# Shaping a minibinder for a phage tail assembly chaperone

The starting design is a 93-residue helical minibinder that lies against the phage XkdN-like tail assembly chaperone protein (TAC), mainly along binder helix 4.

Target sequence: MTTLLNRDQILAVDDSTWEDVEVPEWGGTVRVKGMSGTERDKFEAGSLKGKGKNRDVNLANLRARLVAASVVDEHGQPVFRPYDVEALGRKSAAALGRVYDVAQRLAGLTDEDVDELTEDFPDDPSEPSTSA

Starting design: SAEEAIDMLAEFLEAVRQIREEVEAENPKGAEILREIERVKQEYIRRLARGEGIDVALLRKLLKSAKDELKDTDHSEQADVLQFMAYLLRRLQ

Predicted starting complex, target first:
Amino acid sequence: MTTLLNRDQILAVDDSTWEDVEVPEWGGTVRVKGMSGTERDKFEAGSLKGKGKNRDVNLANLRARLVAASVVDEHGQPVFRPYDVEALGRKSAAALGRVYDVAQRLAGLTDEDVDELTEDFPDDPSEPSTSA
Amino acid sequence: SAEEAIDMLAEFLEAVRQIREEVEAENPKGAEILREIERVKQEYIRRLARGEGIDVALLRKLLKSAKDELKDTDHSEQADVLQFMAYLLRRLQ
């Protein structure tokens, strides 16, 4: 039996996710929040600098950029500012990588095509490959 | 637009070249895949400049192969970049 959600039910539910990650190199635990659709769009847009004919791809400091966008305090507020990305990039690669792995998973920034070994839903049902 | 796709591929090519230089001494298998990606991207830039199509799925497959080769090494950061490139290429379709 399936009961369809209405507008008020969808908008009222808090569907945000988070995960606390122990980071011994930093002496504690950080909270990593998943991205809303708007936040993910913004992160992608920041990685594709420019608009129209002048679009560039910004792959510099990828781990630090995602970590800075994803780490929050106990109130869900950002811990880092954009200027902190460079300093984060200089932190332990192992620590940054561990936090990044969680952030990437929660944000859904993985290529779903590689998930064929699970018994979950197929991630790409025969979508036409023709370009629009 | 073709011009936008060319710009994006040129940026990807530069990043791939940089990664290859970083890993070449320690992971010759990874470097070989990255050289193939560089060759394919150079050809695809030429095709787009002529108004021709490209095989985005091939590029994504090669990027994932290079990522898999590097992910369990000291170059895991580079593997993350390659995976993100493959993710972004879905946007070209």

On helix 4, Phe84 rests on a largely hydrophobic patch formed by target Phe43, Ser47, Leu59 and Leu62. To either side, binder Asp80 pairs with target Arg63, and binder Tyr87 hydrogen-bonds to target Glu44. Helices 1 and 3 add flanking contacts.

All structures and outcomes here are computed predictions, untested by experiment. Each variant mutates the incumbent, the best binder so far, and its mutations carry forward only if it takes that place.

## The helix 3 edge and helix 4 face

What happens to binding when the binder carries Gln18Val/Gly53Pro/Arg60Lys?

Result: Predicted binding improves, making this the incumbent. Positions 18 and 53 have no stable target contact before or after, and Lys60 gives up the arginine's salt bridges to target Asp111 and Asp113. The contacts do not explain the gain.

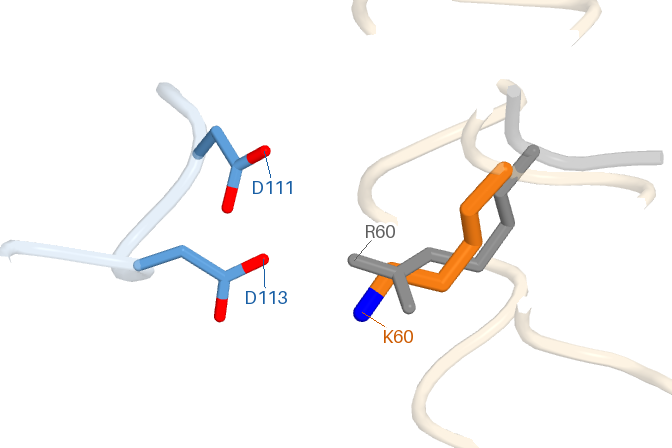
Arg60Lys near target Asp111 and Asp113, with the old side chain gray, the new one orange and target residues blue. Throughout, dashed lines are the polar contacts of just the one model drawn; a bond that most other predictions lack is treated as absent in the text.

What does Tyr87Arg/Arg90Glu do to affinity?

Result: It lowers predicted affinity sharply. Arg87 pairs with target Glu44 but sits near the like charge of target Arg40, while Glu90 loses the incumbent's bridge to target Glu44. Repulsion and lost aromatic packing may both contribute, and the binder shifts.

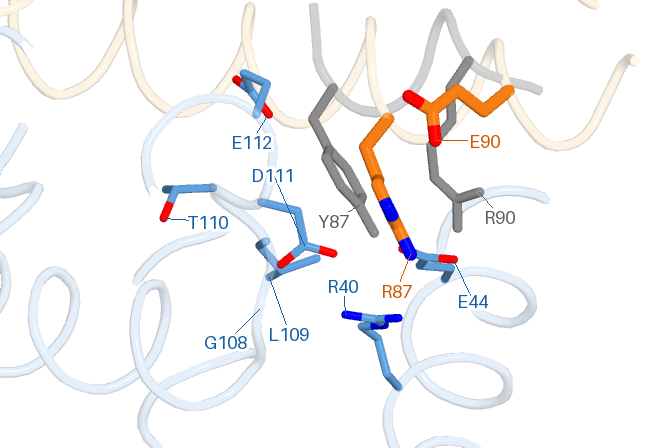
Tyr87Arg/Arg90Glu beside target Arg40, Glu44 and Leu109.

With Glu11Asp/Phe84Leu/Tyr87Val, does the binder become less sticky?

Result: Yes, it is predicted to be less sticky. In a shifted pose, Leu84 touches target Leu62 and Tyr100 but leaves the rest of phenylalanine's patch, and Val87 cannot hydrogen-bond to target Glu44. The smaller side chains probably cover this surface less well.

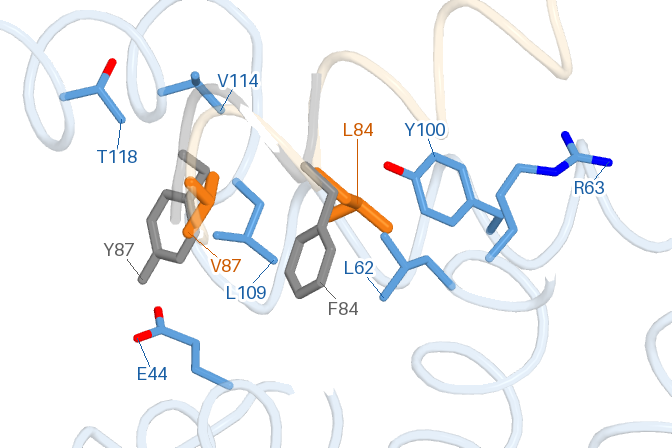
Phe84Leu/Tyr87Val with target Glu44, Leu62, Tyr100 and Leu109.

## Helix 1 and the interface rim

True or false: Ala15Arg/Arg90Lys binds less tightly than the incumbent?

Result: False; it is predicted to bind more tightly and becomes the incumbent. Where Ala15 only grazes target Leu59, Arg15 lies against target Leu59 and Ala60 and engages both the charge and backbone of target Asp56. Lys90 keeps the bridge to target Glu44. Arginine's reach plausibly helps, though neither mutation is tested alone.

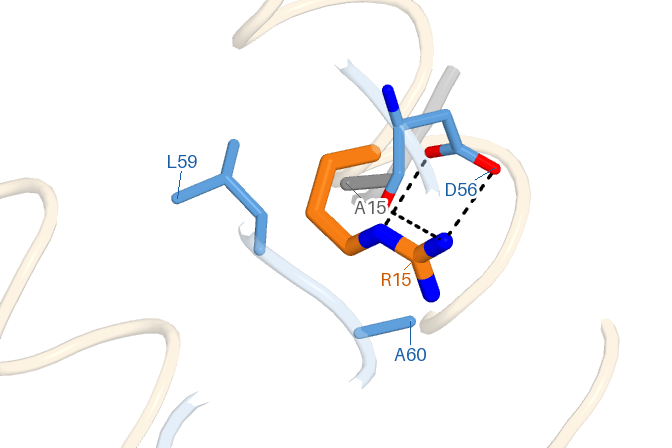
Ala15Arg beside target Asp56, Leu59 and Ala60.

Is Asp7His/Lys64Ile/Tyr87Trp/Leu88Ile an improvement over the incumbent?

Result: No, the prediction is a large step backward. His7 loses the salt bridge to target Lys51. Trp87 drops the hydrogen bond to target Glu44, and Ile88 no longer touches that residue. The binder moves, perhaps because these anchors are gone.

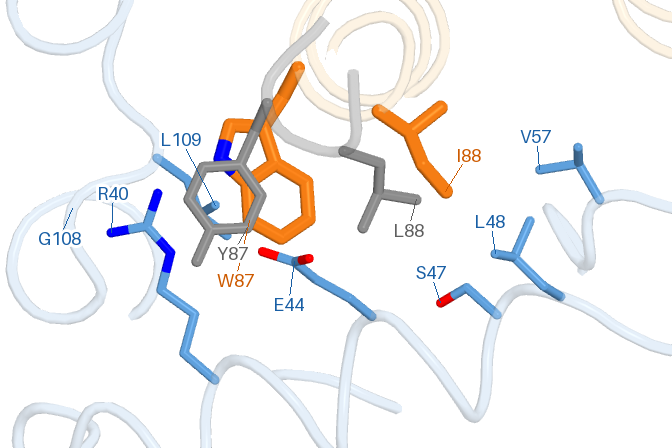
Tyr87Trp/Leu88Ile among target Arg40, Glu44, Leu48 and Leu109.

What happens to binding with Met8Phe/Glu77Asp/Arg91Trp?

Result: Predicted binding deteriorates greatly. Both new rings keep contact with target Leu48, but Trp91 forfeits the salt bridge to target Glu44, and the shorter Asp77 scarcely reaches target Arg63. Binder Phe12 also loses its packing, possibly displaced by the added bulk.

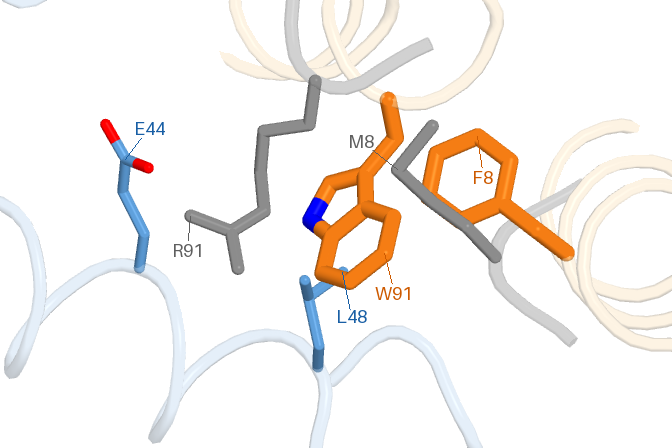
Arg91Trp and Met8Phe beside target Glu44 and Leu48.

What does Met8Phe/Glu11Lys/Ser76Trp do to affinity?

Result: It lowers computed affinity steeply. Lys11 trades a salt bridge with target Arg55 for a hydrogen bond to its backbone. Trp76 gives up serine's hydrogen bond to target Arg63 and lies on target Ala93 and Gly97. The binder repositions, and its Arg15 loses the bridge to target Asp56.

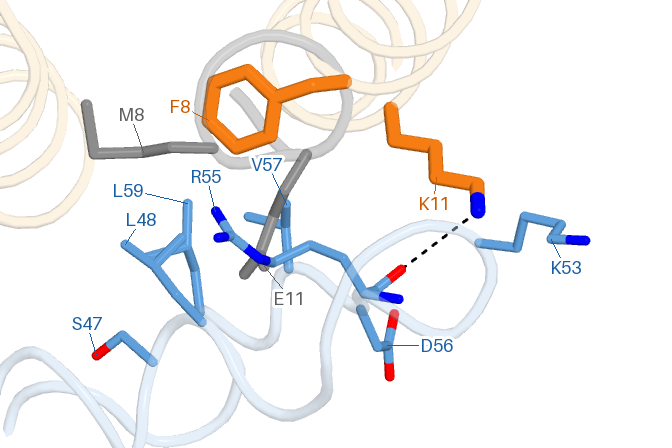
Glu11Lys and Met8Phe near target Leu48, Arg55 and Val57.

## The hydrophobic center and its neighbors

With Phe12Gly/Val81Leu, does the binder become less sticky?

Result: Yes, it is predicted to be far less sticky. In the incumbent, Phe12 touches target Leu48 and Leu59, and Val81 meets target Leu62. The variant cannot be placed reliably, so its contacts are unknown. Glycine removes the ring and may also loosen helix 1.

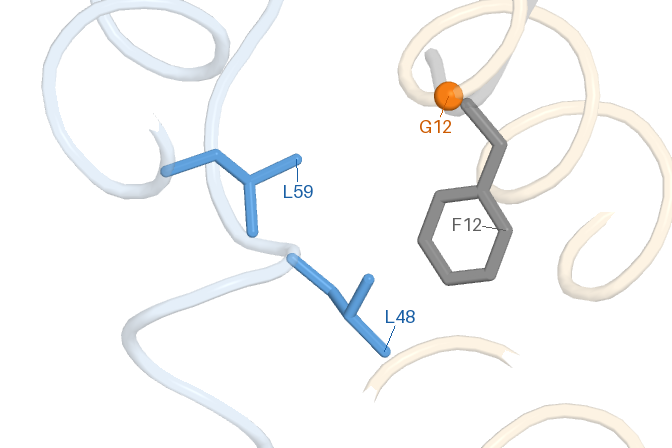
Phe12Gly laid onto the incumbent's pose, with target Leu48 and Leu59.

True or false: Phe12Gln/Glu77Leu/Phe84Glu binds less tightly than the incumbent?

Result: True, modelled binding is much weaker. No trustworthy arrangement emerges. Both phenylalanines that cover target Leu59 become polar, and burying a charge at position 84 would probably be costly.

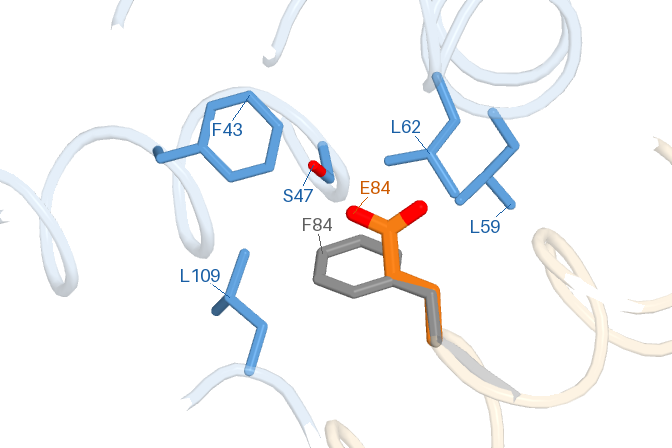
Phe84Glu laid onto the incumbent's pose, amid target Phe43, Leu59, Leu62 and Leu109.

Is Glu11Ile/Arg15Leu/Gln83Asn/Tyr87His an improvement over the incumbent?

Result: No, it is a major predicted setback. Ile11 and Leu15 still touch the target but lose the salt bridges to its Arg55 and Asp56. Asn83 and His87 hydrogen-bond to the backbone of target Leu109, while His87 lets go of target Glu44. The new bonds apparently fail to compensate.

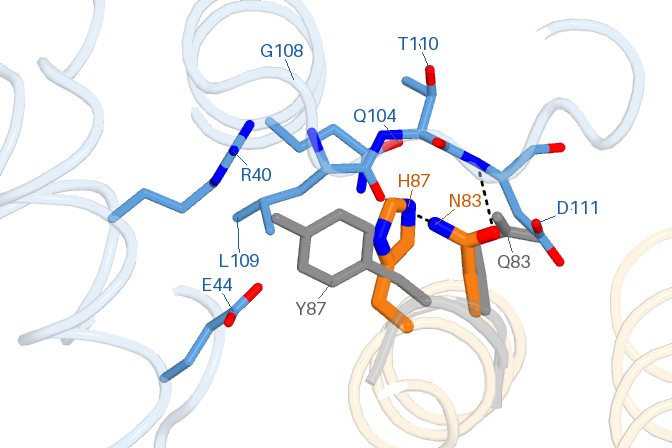
Tyr87His and Gln83Asn near target Glu44, Leu109 and Thr110.

What happens to binding with Val81Thr/Gln83Trp/Phe84Met?

Result: Binding is expected to deteriorate severely. Trp83 gains broad contact around target Leu109 to Asp111, but Met84 loses target Ser47 and Leu59, and polar Thr81 only brushes target Leu62. Extra contact at the edge seems a poor substitute for central packing.

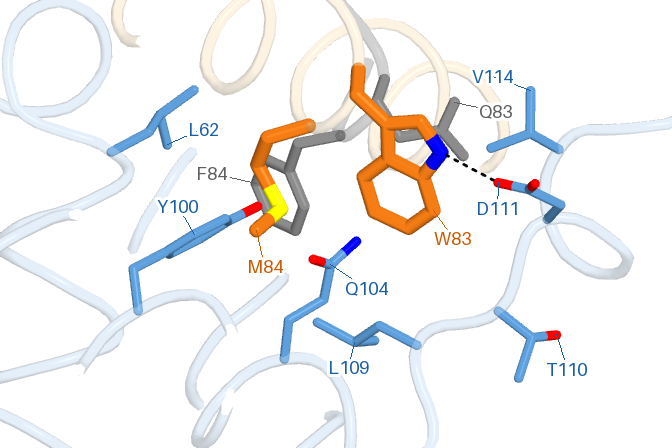
Phe84Met and Gln83Trp with target Leu62, Gln104, Leu109 and Asp111.

## The charged positions

What does Asp7Trp/Lys64His/Lys90Met do to affinity?

Result: It lowers predicted affinity. Trp7 and Met90 surrender salt bridges to target Lys51 and Glu44, and binder Phe12 lifts off target Leu48 and Leu59. His64 gains a hydrogen bond to target Asp111, seemingly too little to offset these losses.

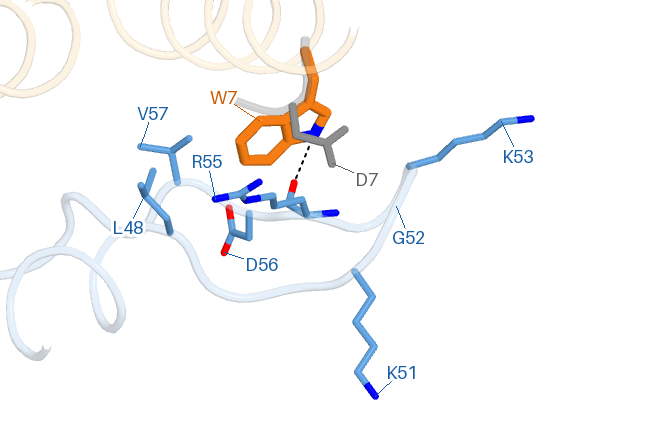
Asp7Trp beside target Lys51, Gly52, Lys53 and Arg55.

With Glu11Met/Arg15Asn/Asp80His, does the binder become less sticky?

Result: Yes, much less so in the prediction. The replaced residues form salt bridges with target Arg55, Asp56 and Arg63, respectively. Removing their charges together may be why no dependable binding position is found.

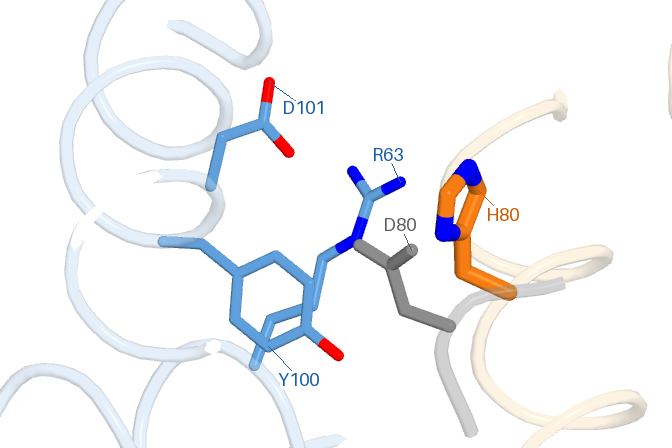
Asp80His with target Arg63, Tyr100 and Asp101.

True or false: Glu11Gln/Asp80Lys binds less tightly than the incumbent?

Result: True, computed binding is far weaker. The placement is again uncertain. Gln11 removes the charge facing target Arg55, and Lys80 would put a positive charge beside target Arg63, probably outweighing any attraction to nearby target Asp101.

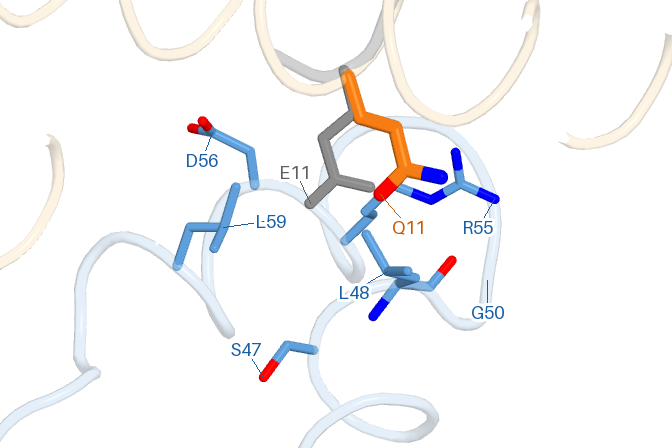
Glu11Gln laid onto the incumbent's pose, near target Arg55 and Asp56.

## Helices 1 and 4 around target Leu48

Is Met8Val/Glu11Ile/Ser76Asp/Arg91Tyr an improvement over the incumbent?

Result: Yes, it is a predicted improvement and becomes the incumbent. Val8 keeps contact with target Leu48, while Ile11 exchanges a salt bridge for packing across target Leu48, Arg55, Asp56 and Leu59. Asp76 turns a hydrogen bond with target Arg63 into a salt bridge. Tyr91 replaces a bridge to target Glu44 with a hydrogen bond and packing. Better hydrophobic coverage and charge pairing may both help, but no mutation is isolated, and Ile11 also appears in an earlier losing variant.

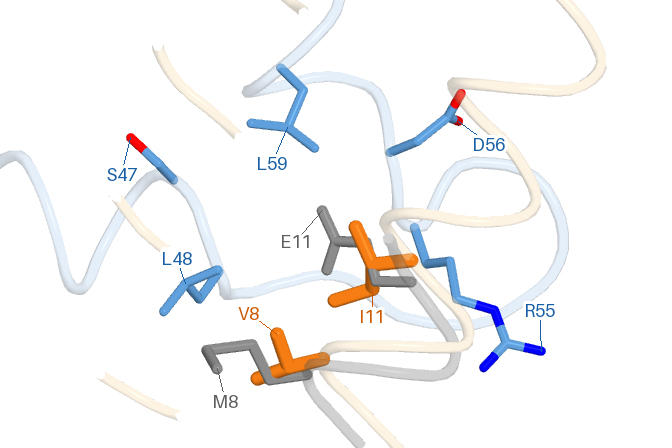
Glu11Ile and Met8Val beside target Leu48, Arg55, Asp56 and Leu59.

What happens to binding with Tyr87Asn/Tyr91His?

Result: Predicted binding deteriorates sharply. His91 keeps the tyrosine's partners, but Asn87 holds only the backbone of target Leu109, losing the ring's packing and its hydrogen bond to target Glu44. This suggests position 87 matters, although both mutations arrive together.

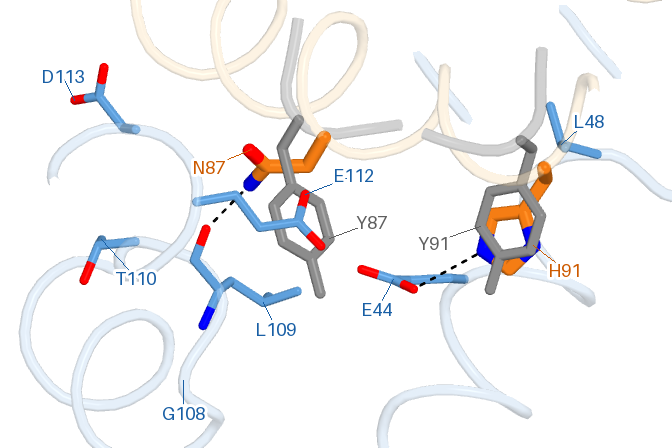
Tyr87Asn/Tyr91His with target Glu44, Leu48 and Leu109.

What does Phe12Leu/Arg15Phe/Glu77Ala/Leu88Ala do to affinity?

Result: It lowers modelled affinity greatly. The new contacts cannot be read with confidence. The mutations remove the charge paired with target Asp56 and shrink side chains touching target Glu44, Leu48, Leu59 and Arg63, probably weakening the hold of both helices.

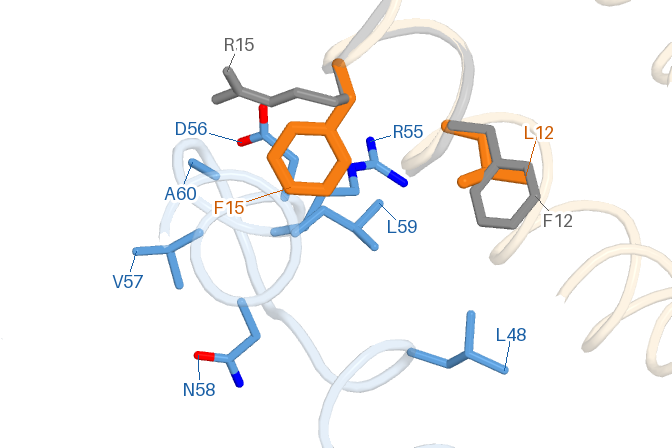
Arg15Phe and Phe12Leu laid onto the incumbent's pose, near target Leu48, Asp56 and Leu59.

## The whole interface

The best design comes from the Met8Val/Glu11Ile/Ser76Asp/Arg91Tyr variant, which inherits Gln18Val/Gly53Pro/Arg60Lys and Ala15Arg/Arg90Lys. It is predicted to bind far better than the start, with a confidently modelled interface.

Final design: SAEEAIDVLAIFLERVRVIREEVEAENPKGAEILREIERVKQEYIRRLARGEPIDVALLKKLLKSAKDELKDTDHDEQADVLQFMAYLLKYLQ

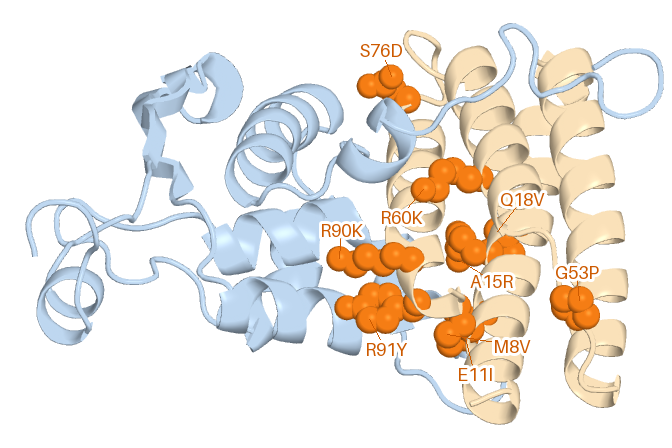
The final complex, with the target pale blue, the binder pale orange and side chains that differ from the start as orange spheres.

The predictions favor a hydrophobic center: binder Phe84 on the patch around target Phe43, Leu59 and Leu62, supported by Val81, Met85 and Leu88, with Val8, Ile11 and Phe12 gathered around target Leu48. Tyrosines at binder positions 87 and 91 suit target Glu44 by combining packing with a hydrogen bond.

Around that center, they favor complementary charges: aspartates at 76 and 80 for target Arg63, arginine at 15 for target Asp56, lysine at 90 for target Glu44, and lysines at 60 and 64 for target Asp111.

Because every variant combines mutations, advice on single positions remains an inference. The predictions disfavor smaller or polar replacements for binder Phe12 and Phe84, any tested replacement of Tyr87, and loss of the charges on Arg15 and Asp80.